# Substitutions in a minibinder against Legionella arsenate reductase

The surface that this binder covered on Legionella arsenate reductase was a polar patch of loops and adjoining helices. It was rich in arginine and lysine, with glutamate, serine and asparagine side chains among them.

Target sequence: MQKITIYHNPRCSKSRKALELLQNKGISPVIIEYLKTPLDMEQLKVLRAHFALKDFVRVNESIFKELGLSLDNEKGVLQAMLKEPILMQRPIITFKNKAVIGRPPEKVLELLD

Starting sequence of the 73-residue minibinder: SLRELIQLAGMIADIIENIADYIEYVKLKGNLPREEIVDFLGAKFRELRRLVNEFLEELERYLAGGDSDDDLQ

Predicted structure:
């Protein structure tokens, strides 16, 4: 049986709300705190495939500018994200072969349809 | 440039959101060490101060007729 997974940052209010919405529906998702246990490149590419790069990466993080990253260089962005997982947008929720970014958090409920 | 001003404003808005989120997190946890809280907020507010200063410098250049060929188009 496939499980719902949330890529979670507990310091982020939208990430907390998305988790709360799932729990209120009686769902116990797999919780991945990707800042503590960073994703590898294979995992990042799987998640990346669901979204436009501009939605997947946090371009407003200072580290994006500090590293001279550009959305025109997807390989460079993903390689930087390996070292700086803060660059990944959150929360990301997956179920089966579907994924959403929980911004706003209520989008997580679209996976339950 | 106008493009630079927009980028800096976005970075400032992002830091402010992260600060607000963290303050809420501190209240929810209720038991975070005082030193950890001060270190996190201190770092974020120093970064915010730096970005605000950069914004004001860029605004002065823009108002003084700096690069009007900004890449917004």

All structures were computed, and every effect on binding was estimated from the modelled interface rather than measured.

The starting binder laid its first helix across the patch, with a smaller contribution from its second. Each design made one substitution in the template, meaning the best design up to that point.

## Design 1: tyrosine 25 to isoleucine

Changing tyrosine 25 to isoleucine weakened the modelled interaction. In the template, this first-helix tyrosine rested against Pro10 and Arg11 in a target loop. The variant could not be placed reliably on the target, so its contacts were unknown. A shorter, branched side chain probably could not replace the broad face that an aromatic ring offers to proline and arginine.

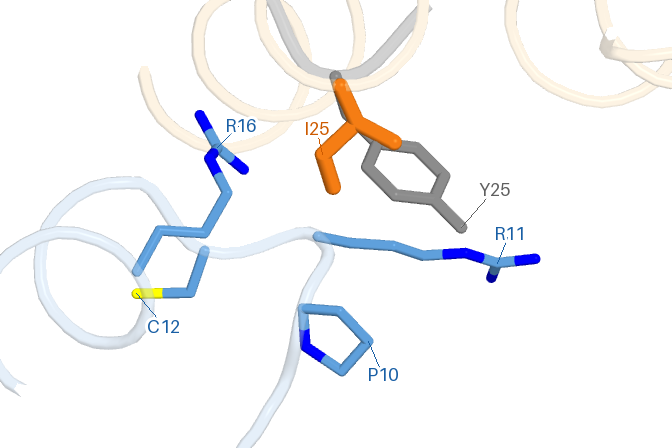
Tyrosine 25 (gray) to isoleucine (orange), overlaid on the template's pose, with target residues Pro10, Arg11, Cys12 and Arg16 in blue. These views use one predicted model apiece and draw its polar contacts as dashes; only those that persist from model to model count as bonds in the text.

## Design 2: glutamate 24 to asparagine

The substitution of glutamate 24 to asparagine came out behind in the prediction. Glu24, on the first helix, had lain against the target's Arg16 and formed a salt bridge with it. No dependable arrangement emerged for the variant, but asparagine is shorter and uncharged, so loss of that pairing was a likely cause.

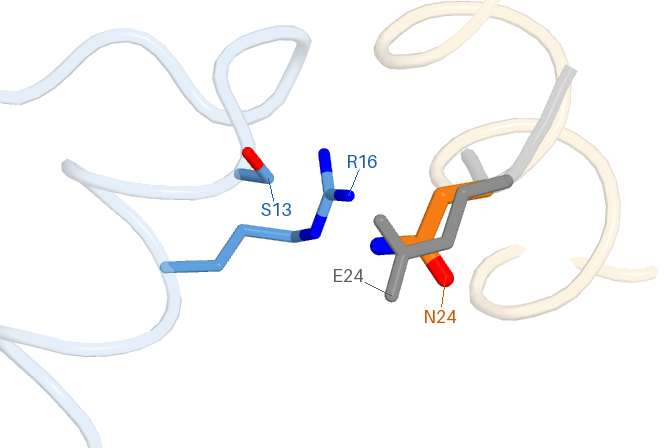
Glutamate 24 to asparagine, superimposed on the template's pose beside target Ser13 and Arg16.

## Design 3: glutamate 24 to arginine

With glutamate 24 changed to arginine, the modelled interface deteriorated. The binder's placement was again uncertain. Arginine would bring a positive charge up to the target's Arg16, and together with the asparagine result this suggested that the position needed its acid.

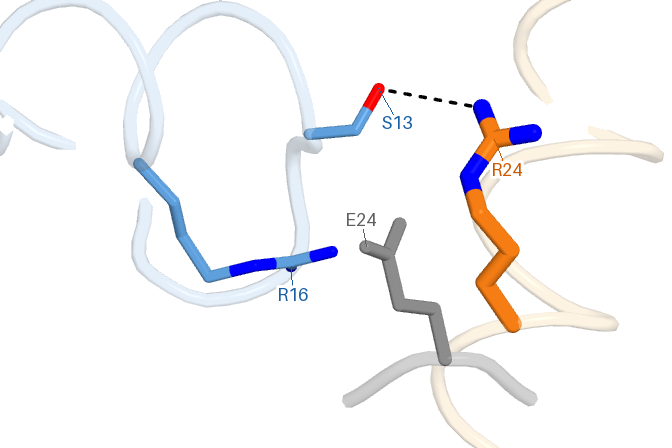
Glutamate 24 to arginine, with target Ser13 and Arg16.

## Design 4: glutamine 7 to tyrosine

Taking glutamine 7 to tyrosine made the modelled interaction weaker. Gln7, early in the first helix, had leaned on the target's Lys65. A rigid ring may have fitted there less easily than a flexible amide, although the predicted complex was too uncertain to show this.

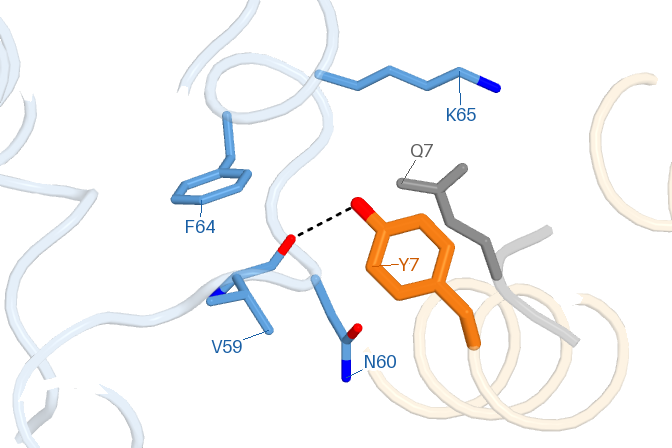
Glutamine 7 to tyrosine, near target Val59, Asn60, Phe64 and Lys65.

## Design 5: asparagine 18 to aspartate

The design changing asparagine 18 to aspartate fell behind in the prediction. From the middle of the first helix, Asn18 had hydrogen-bonded to the target's Glu61 and Arg90. The variant had no trustworthy pose. Aspartate has nearly the same shape but lacks the amide's hydrogen-bond donor, and repulsion from Glu61 plausibly outweighed any attraction to Arg90.

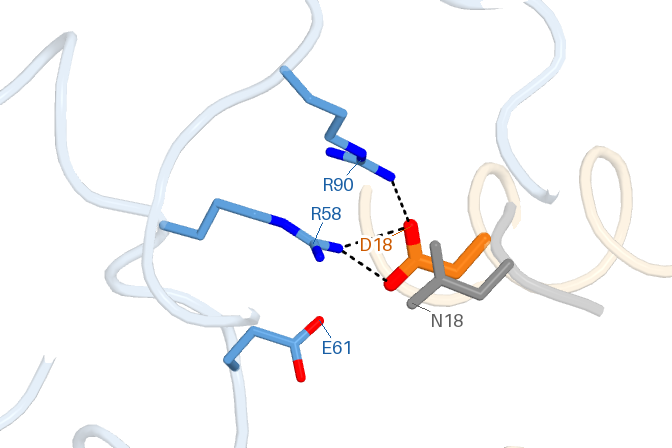
Asparagine 18 to aspartate, with target Arg58, Glu61 and Arg90.

## Design 6: arginine 50 to proline

The modelled interface worsened on changing arginine 50 to proline. Arg50, on the second helix, had only grazed the target's Ser62 and Glu66, and the variant's contacts could not be established. Proline cannot donate the backbone hydrogen bond that a helix relies on, so the cost may have come from disturbing the binder's own fold.

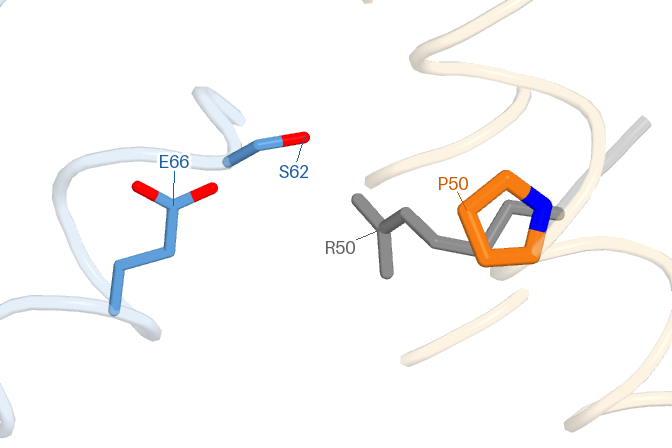
Arginine 50 to proline, overlaid on the template's pose near target Ser62 and Glu66.

## Design 7: leucine 28 to aspartate

Switching leucine 28 to aspartate gave a weaker modelled interaction. Leu28, late in the first helix, had packed against the target's Arg16, and the variant found no convincing position. An acid near arginine might look attractive, but arginine also offers a hydrocarbon stem and a flat face, which leucine probably covered better.

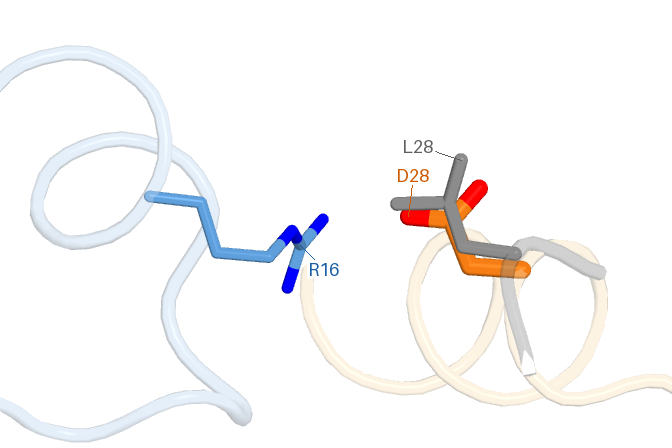
Leucine 28 to aspartate, beside target Arg16.

## Design 8: glutamate 36 to leucine

Changing glutamate 36 to leucine put the design behind in the prediction. This second-helix residue had no consistent target contact in the template, and the variant's pose was unreliable, so the contacts did not explain the result. The starting sequence remained the template.

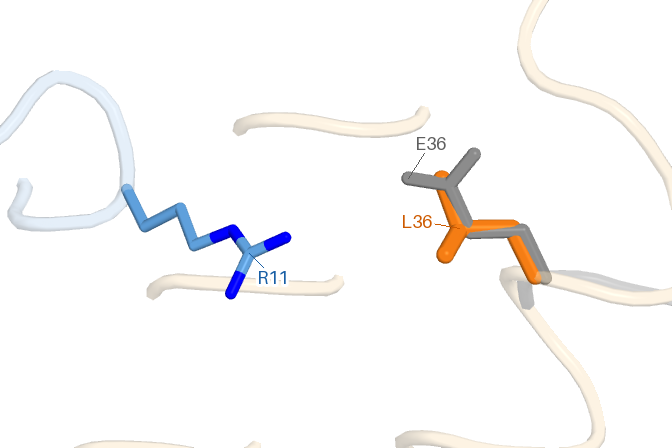
Glutamate 36 to leucine, superimposed on the template's pose with target Arg11.

## Design 9: aspartate 14 to asparagine

With aspartate 14 changed to asparagine, the modelled interface improved greatly. On the first helix, Asp14 had formed a salt bridge with the target's Arg58 and packed against Asn60, but it also sat close to the negative charge of Glu61. Asn14 kept the packing and hydrogen-bonded to Arg58, Glu61 and the backbone of Asn60.

An amide can both donate and accept hydrogen bonds, which likely suited a site bordered by opposite charges. Giving up a salt bridge appeared worthwhile when it turned a repelling neighbour into a partner. This design became the template.

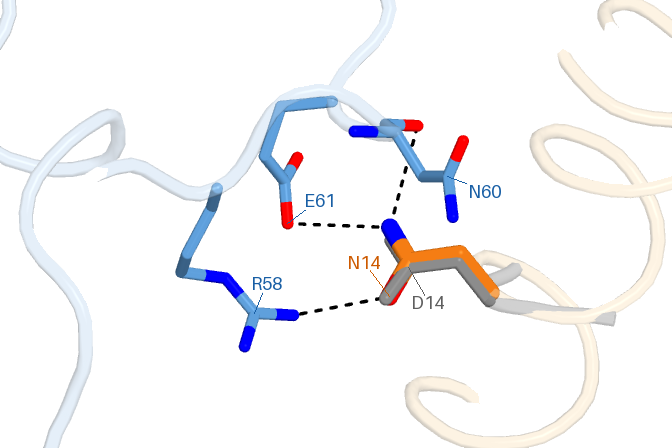
Aspartate 14 to asparagine, among target Arg58, Asn60 and Glu61.

## Design 10: asparagine 14 to tyrosine

The substitution of asparagine 14 to tyrosine came out far behind in the prediction. Where Asn14 had linked the target's Arg58, Asn60 and Glu61, the variant yielded no credible complex. The ring was probably too bulky for the site, with its hydroxyl too far out to reproduce the amide's bonds.

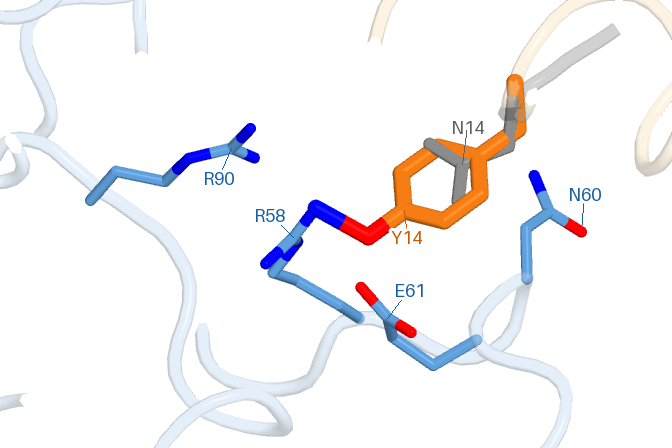
Asparagine 14 to tyrosine, with target Arg58, Asn60, Glu61 and Arg90.

## Design 11: phenylalanine 40 to aspartate

Changing phenylalanine 40 to aspartate weakened the modelled interaction. Phe40, on the second helix, had lain against the target's Arg11. Asp40 formed a salt bridge with that arginine instead, while the binder's Lys44 now had its own positive charge near Arg11. The new ion pair apparently did not repay the lost aromatic packing and the added repulsion.

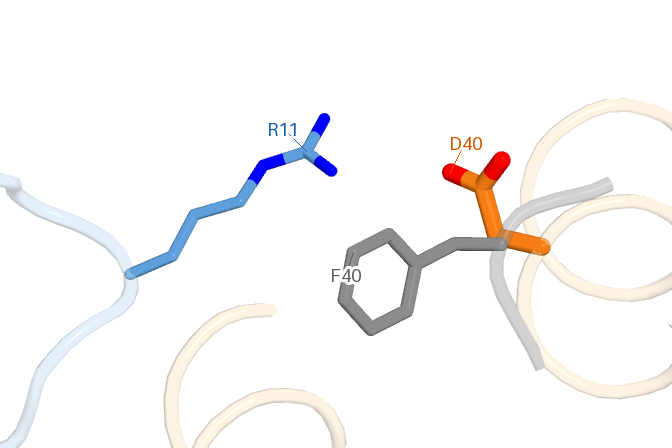
Phenylalanine 40 to aspartate, beside target Arg11.

## Design 12: glutamate 17 to asparagine

When glutamate 17 went to asparagine, the modelled interface deteriorated. Glu17 had reached from the first helix to form salt bridges with the target's Lys14 and Arg103, whereas Asn17 made no lasting contact. It seemed to lack both the length and the charge for these basic residues.

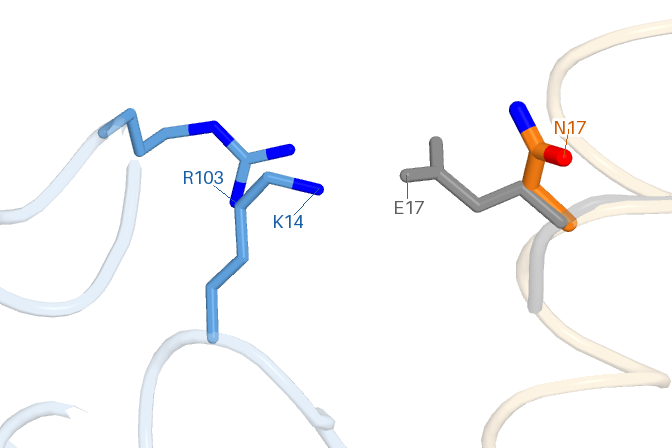
Glutamate 17 to asparagine, with target Lys14 and Arg103.

## Design 13: leucine 51 to valine

The design changing leucine 51 to valine came out ahead in the prediction. Either residue at this second-helix position only brushed the target's Ser62, so local contacts did not account for the gain. Elsewhere, the target's Lys65 gained a salt bridge with the binder's Glu4 and packing from Gln7. The smaller side chain may have let the helices settle differently. Val51 joined Asn14 in the template.

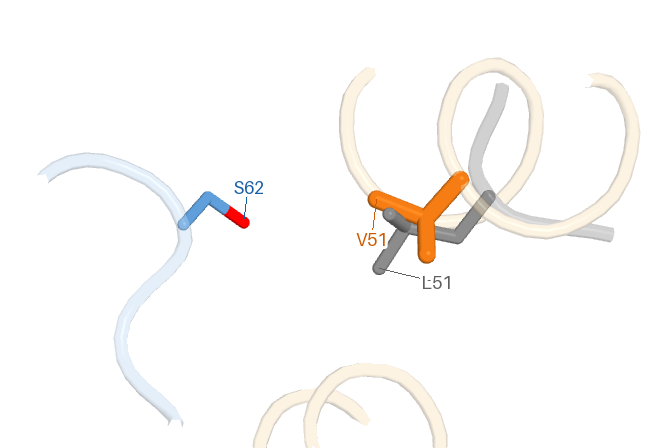
Leucine 51 to valine, near target Ser62.

## Design 14: glutamate 17 to arginine

Taking glutamate 17 to arginine made the modelled interaction much weaker. The substitution removed the acid that paired with the target's Lys14 and Arg103, and the binder could no longer be positioned with confidence. Asparagine had merely removed the attraction, while arginine would add repulsion, which could explain the larger setback.

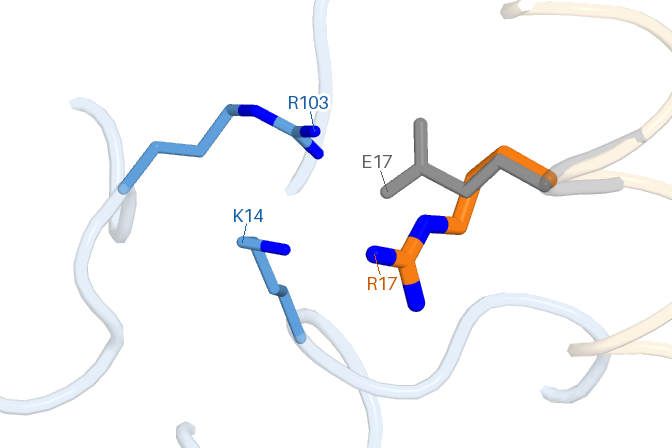
Glutamate 17 to arginine, overlaid on the template's pose with target Lys14 and Arg103.

## Design 15: arginine 50 to lysine

Changing arginine 50 to lysine left the modelled interface essentially unchanged. In this template Arg50 formed a salt bridge with the target's Glu66, which Lys50 scarcely reached. That bridge therefore seemed to contribute little, consistent with proline having acted through the helix backbone. The template kept Arg50.

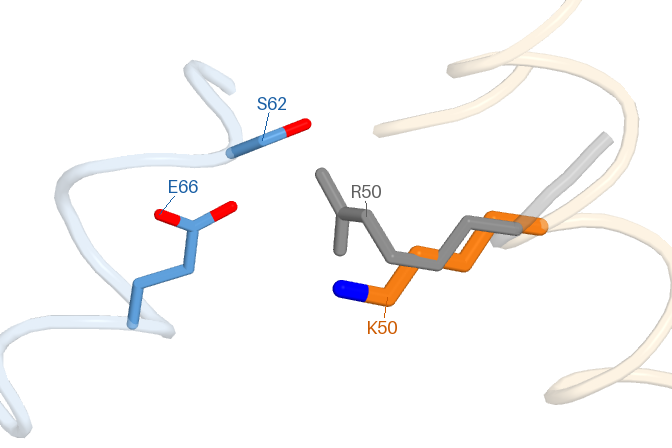
Arginine 50 to lysine, with target Ser62 and Glu66.

## Design 16: methionine 11 to isoleucine

Switching methionine 11 to isoleucine strengthened the modelled interaction. Both side chains nestled against the target's Asn60, Ser62 and Lys65 from the first helix. Farther along, the binder's Tyr25 gained packing against the target's Arg16, while Glu17 lost its salt bridge to the target's Arg103.

The less flexible isoleucine may have filled the same spot more snugly, though the contacts alone did not settle the cause. Ile11 was carried forward in the template.

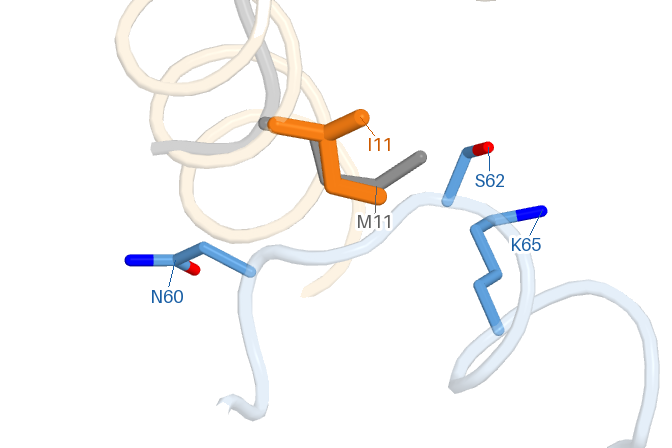
Methionine 11 to isoleucine, among target Asn60, Ser62 and Lys65.

## Design 17: asparagine 14 to glutamate

The substitution of asparagine 14 to glutamate finished behind in the prediction. Glu14 still touched the target's Asn60, but exchanged the amide's hydrogen bonds for a salt bridge with Arg58 and a negative charge near Glu61, much like the original aspartate.

Other contacts shifted too. The binder's Glu17, Asn18 and Asp21 gained contacts with the target's Arg103, Arg58 and Cys12, respectively. Meanwhile, the binder's Tyr25 came away from Arg16, and its Glu36 lost a salt bridge that the template made with Arg11. That both acids trailed asparagine pointed to repulsion from the target's Glu61 as a shared cause.

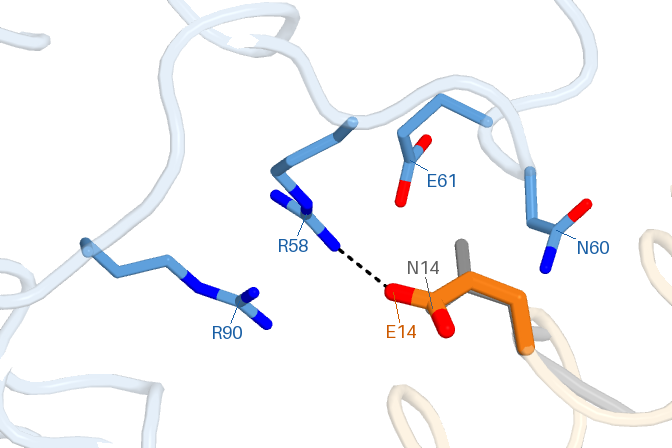
Asparagine 14 to glutamate, with target Arg58, Asn60, Glu61 and Arg90.

## Design 18: aspartate 21 to valine

With aspartate 21 changed to valine, the modelled interface deteriorated sharply. Asp21, on the first helix, had sat against the target's Ser13 and hydrogen-bonded to both its side chain and its backbone. The variant gave no reliable pose. Valine's side chain can make neither bond and would probably leave those polar groups without a partner.

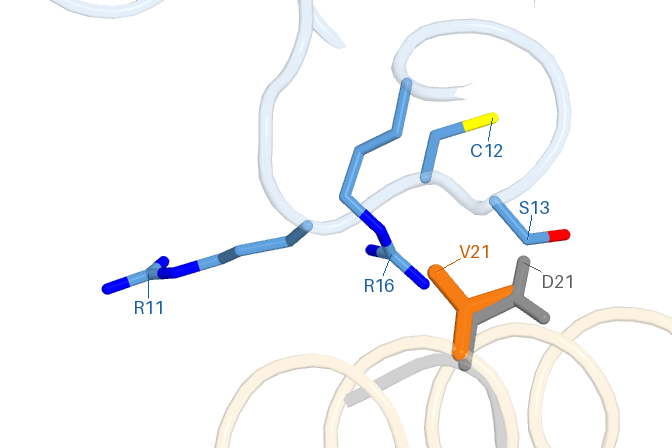
Aspartate 21 to valine, superimposed on the template's pose with target Arg11, Cys12, Ser13 and Arg16.

## The final design

Design 16 was the best overall and came out far ahead of the start, with a confidently predicted interface. It combined aspartate 14 to asparagine, leucine 51 to valine and methionine 11 to isoleucine.

Final sequence: SLRELIQLAGIIANIIENIADYIEYVKLKGNLPREEIVDFLGAKFRELRRVVNEFLEELERYLAGGDSDDDLQ

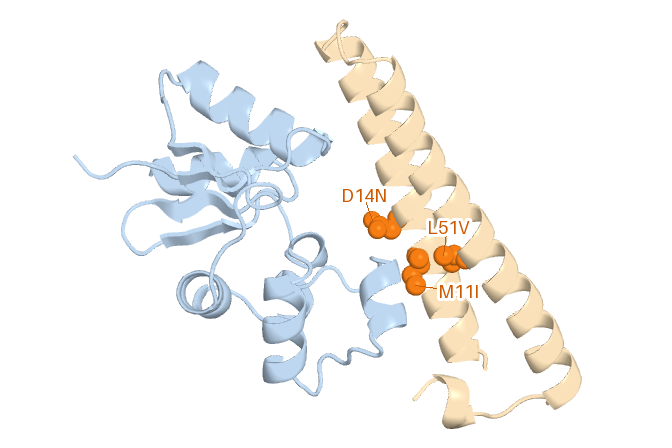
The final complex, with the target in pale blue, the binder in pale orange and the side chains that differ from the start as orange spheres.

## What this target wants from a binder

The predictions favored a first helix with closely matched polar side chains at its centre. Position 14 did best with a small neutral amide between the target's Arg58 and Glu61, and position 18 likewise preferred asparagine to aspartate. Acids were favored at Glu17, facing the target's Lys14, at Asp21, bonded to its Ser13, and at Glu24, paired with its Arg16.

Around this centre, the predictions favored packing. The binder's aromatic Tyr25 and Phe40 lay against the target's Arg11, Leu28 against its Arg16, and Ile11 and Gln7 against its Lys65. On the second helix, valine was preferred to leucine at position 51 and glutamate to leucine at 36, while position 50 accepted arginine or lysine.

The changes to avoid, by these predictions, were acids at positions 14 and 18, tyrosine at 7 or 14, proline within the second helix, and removal or reversal of the charges at 17, 21 and 24. Even on this arginine-rich surface, the models preferred the hydrophobic side chains at 28 and 40 to aspartate.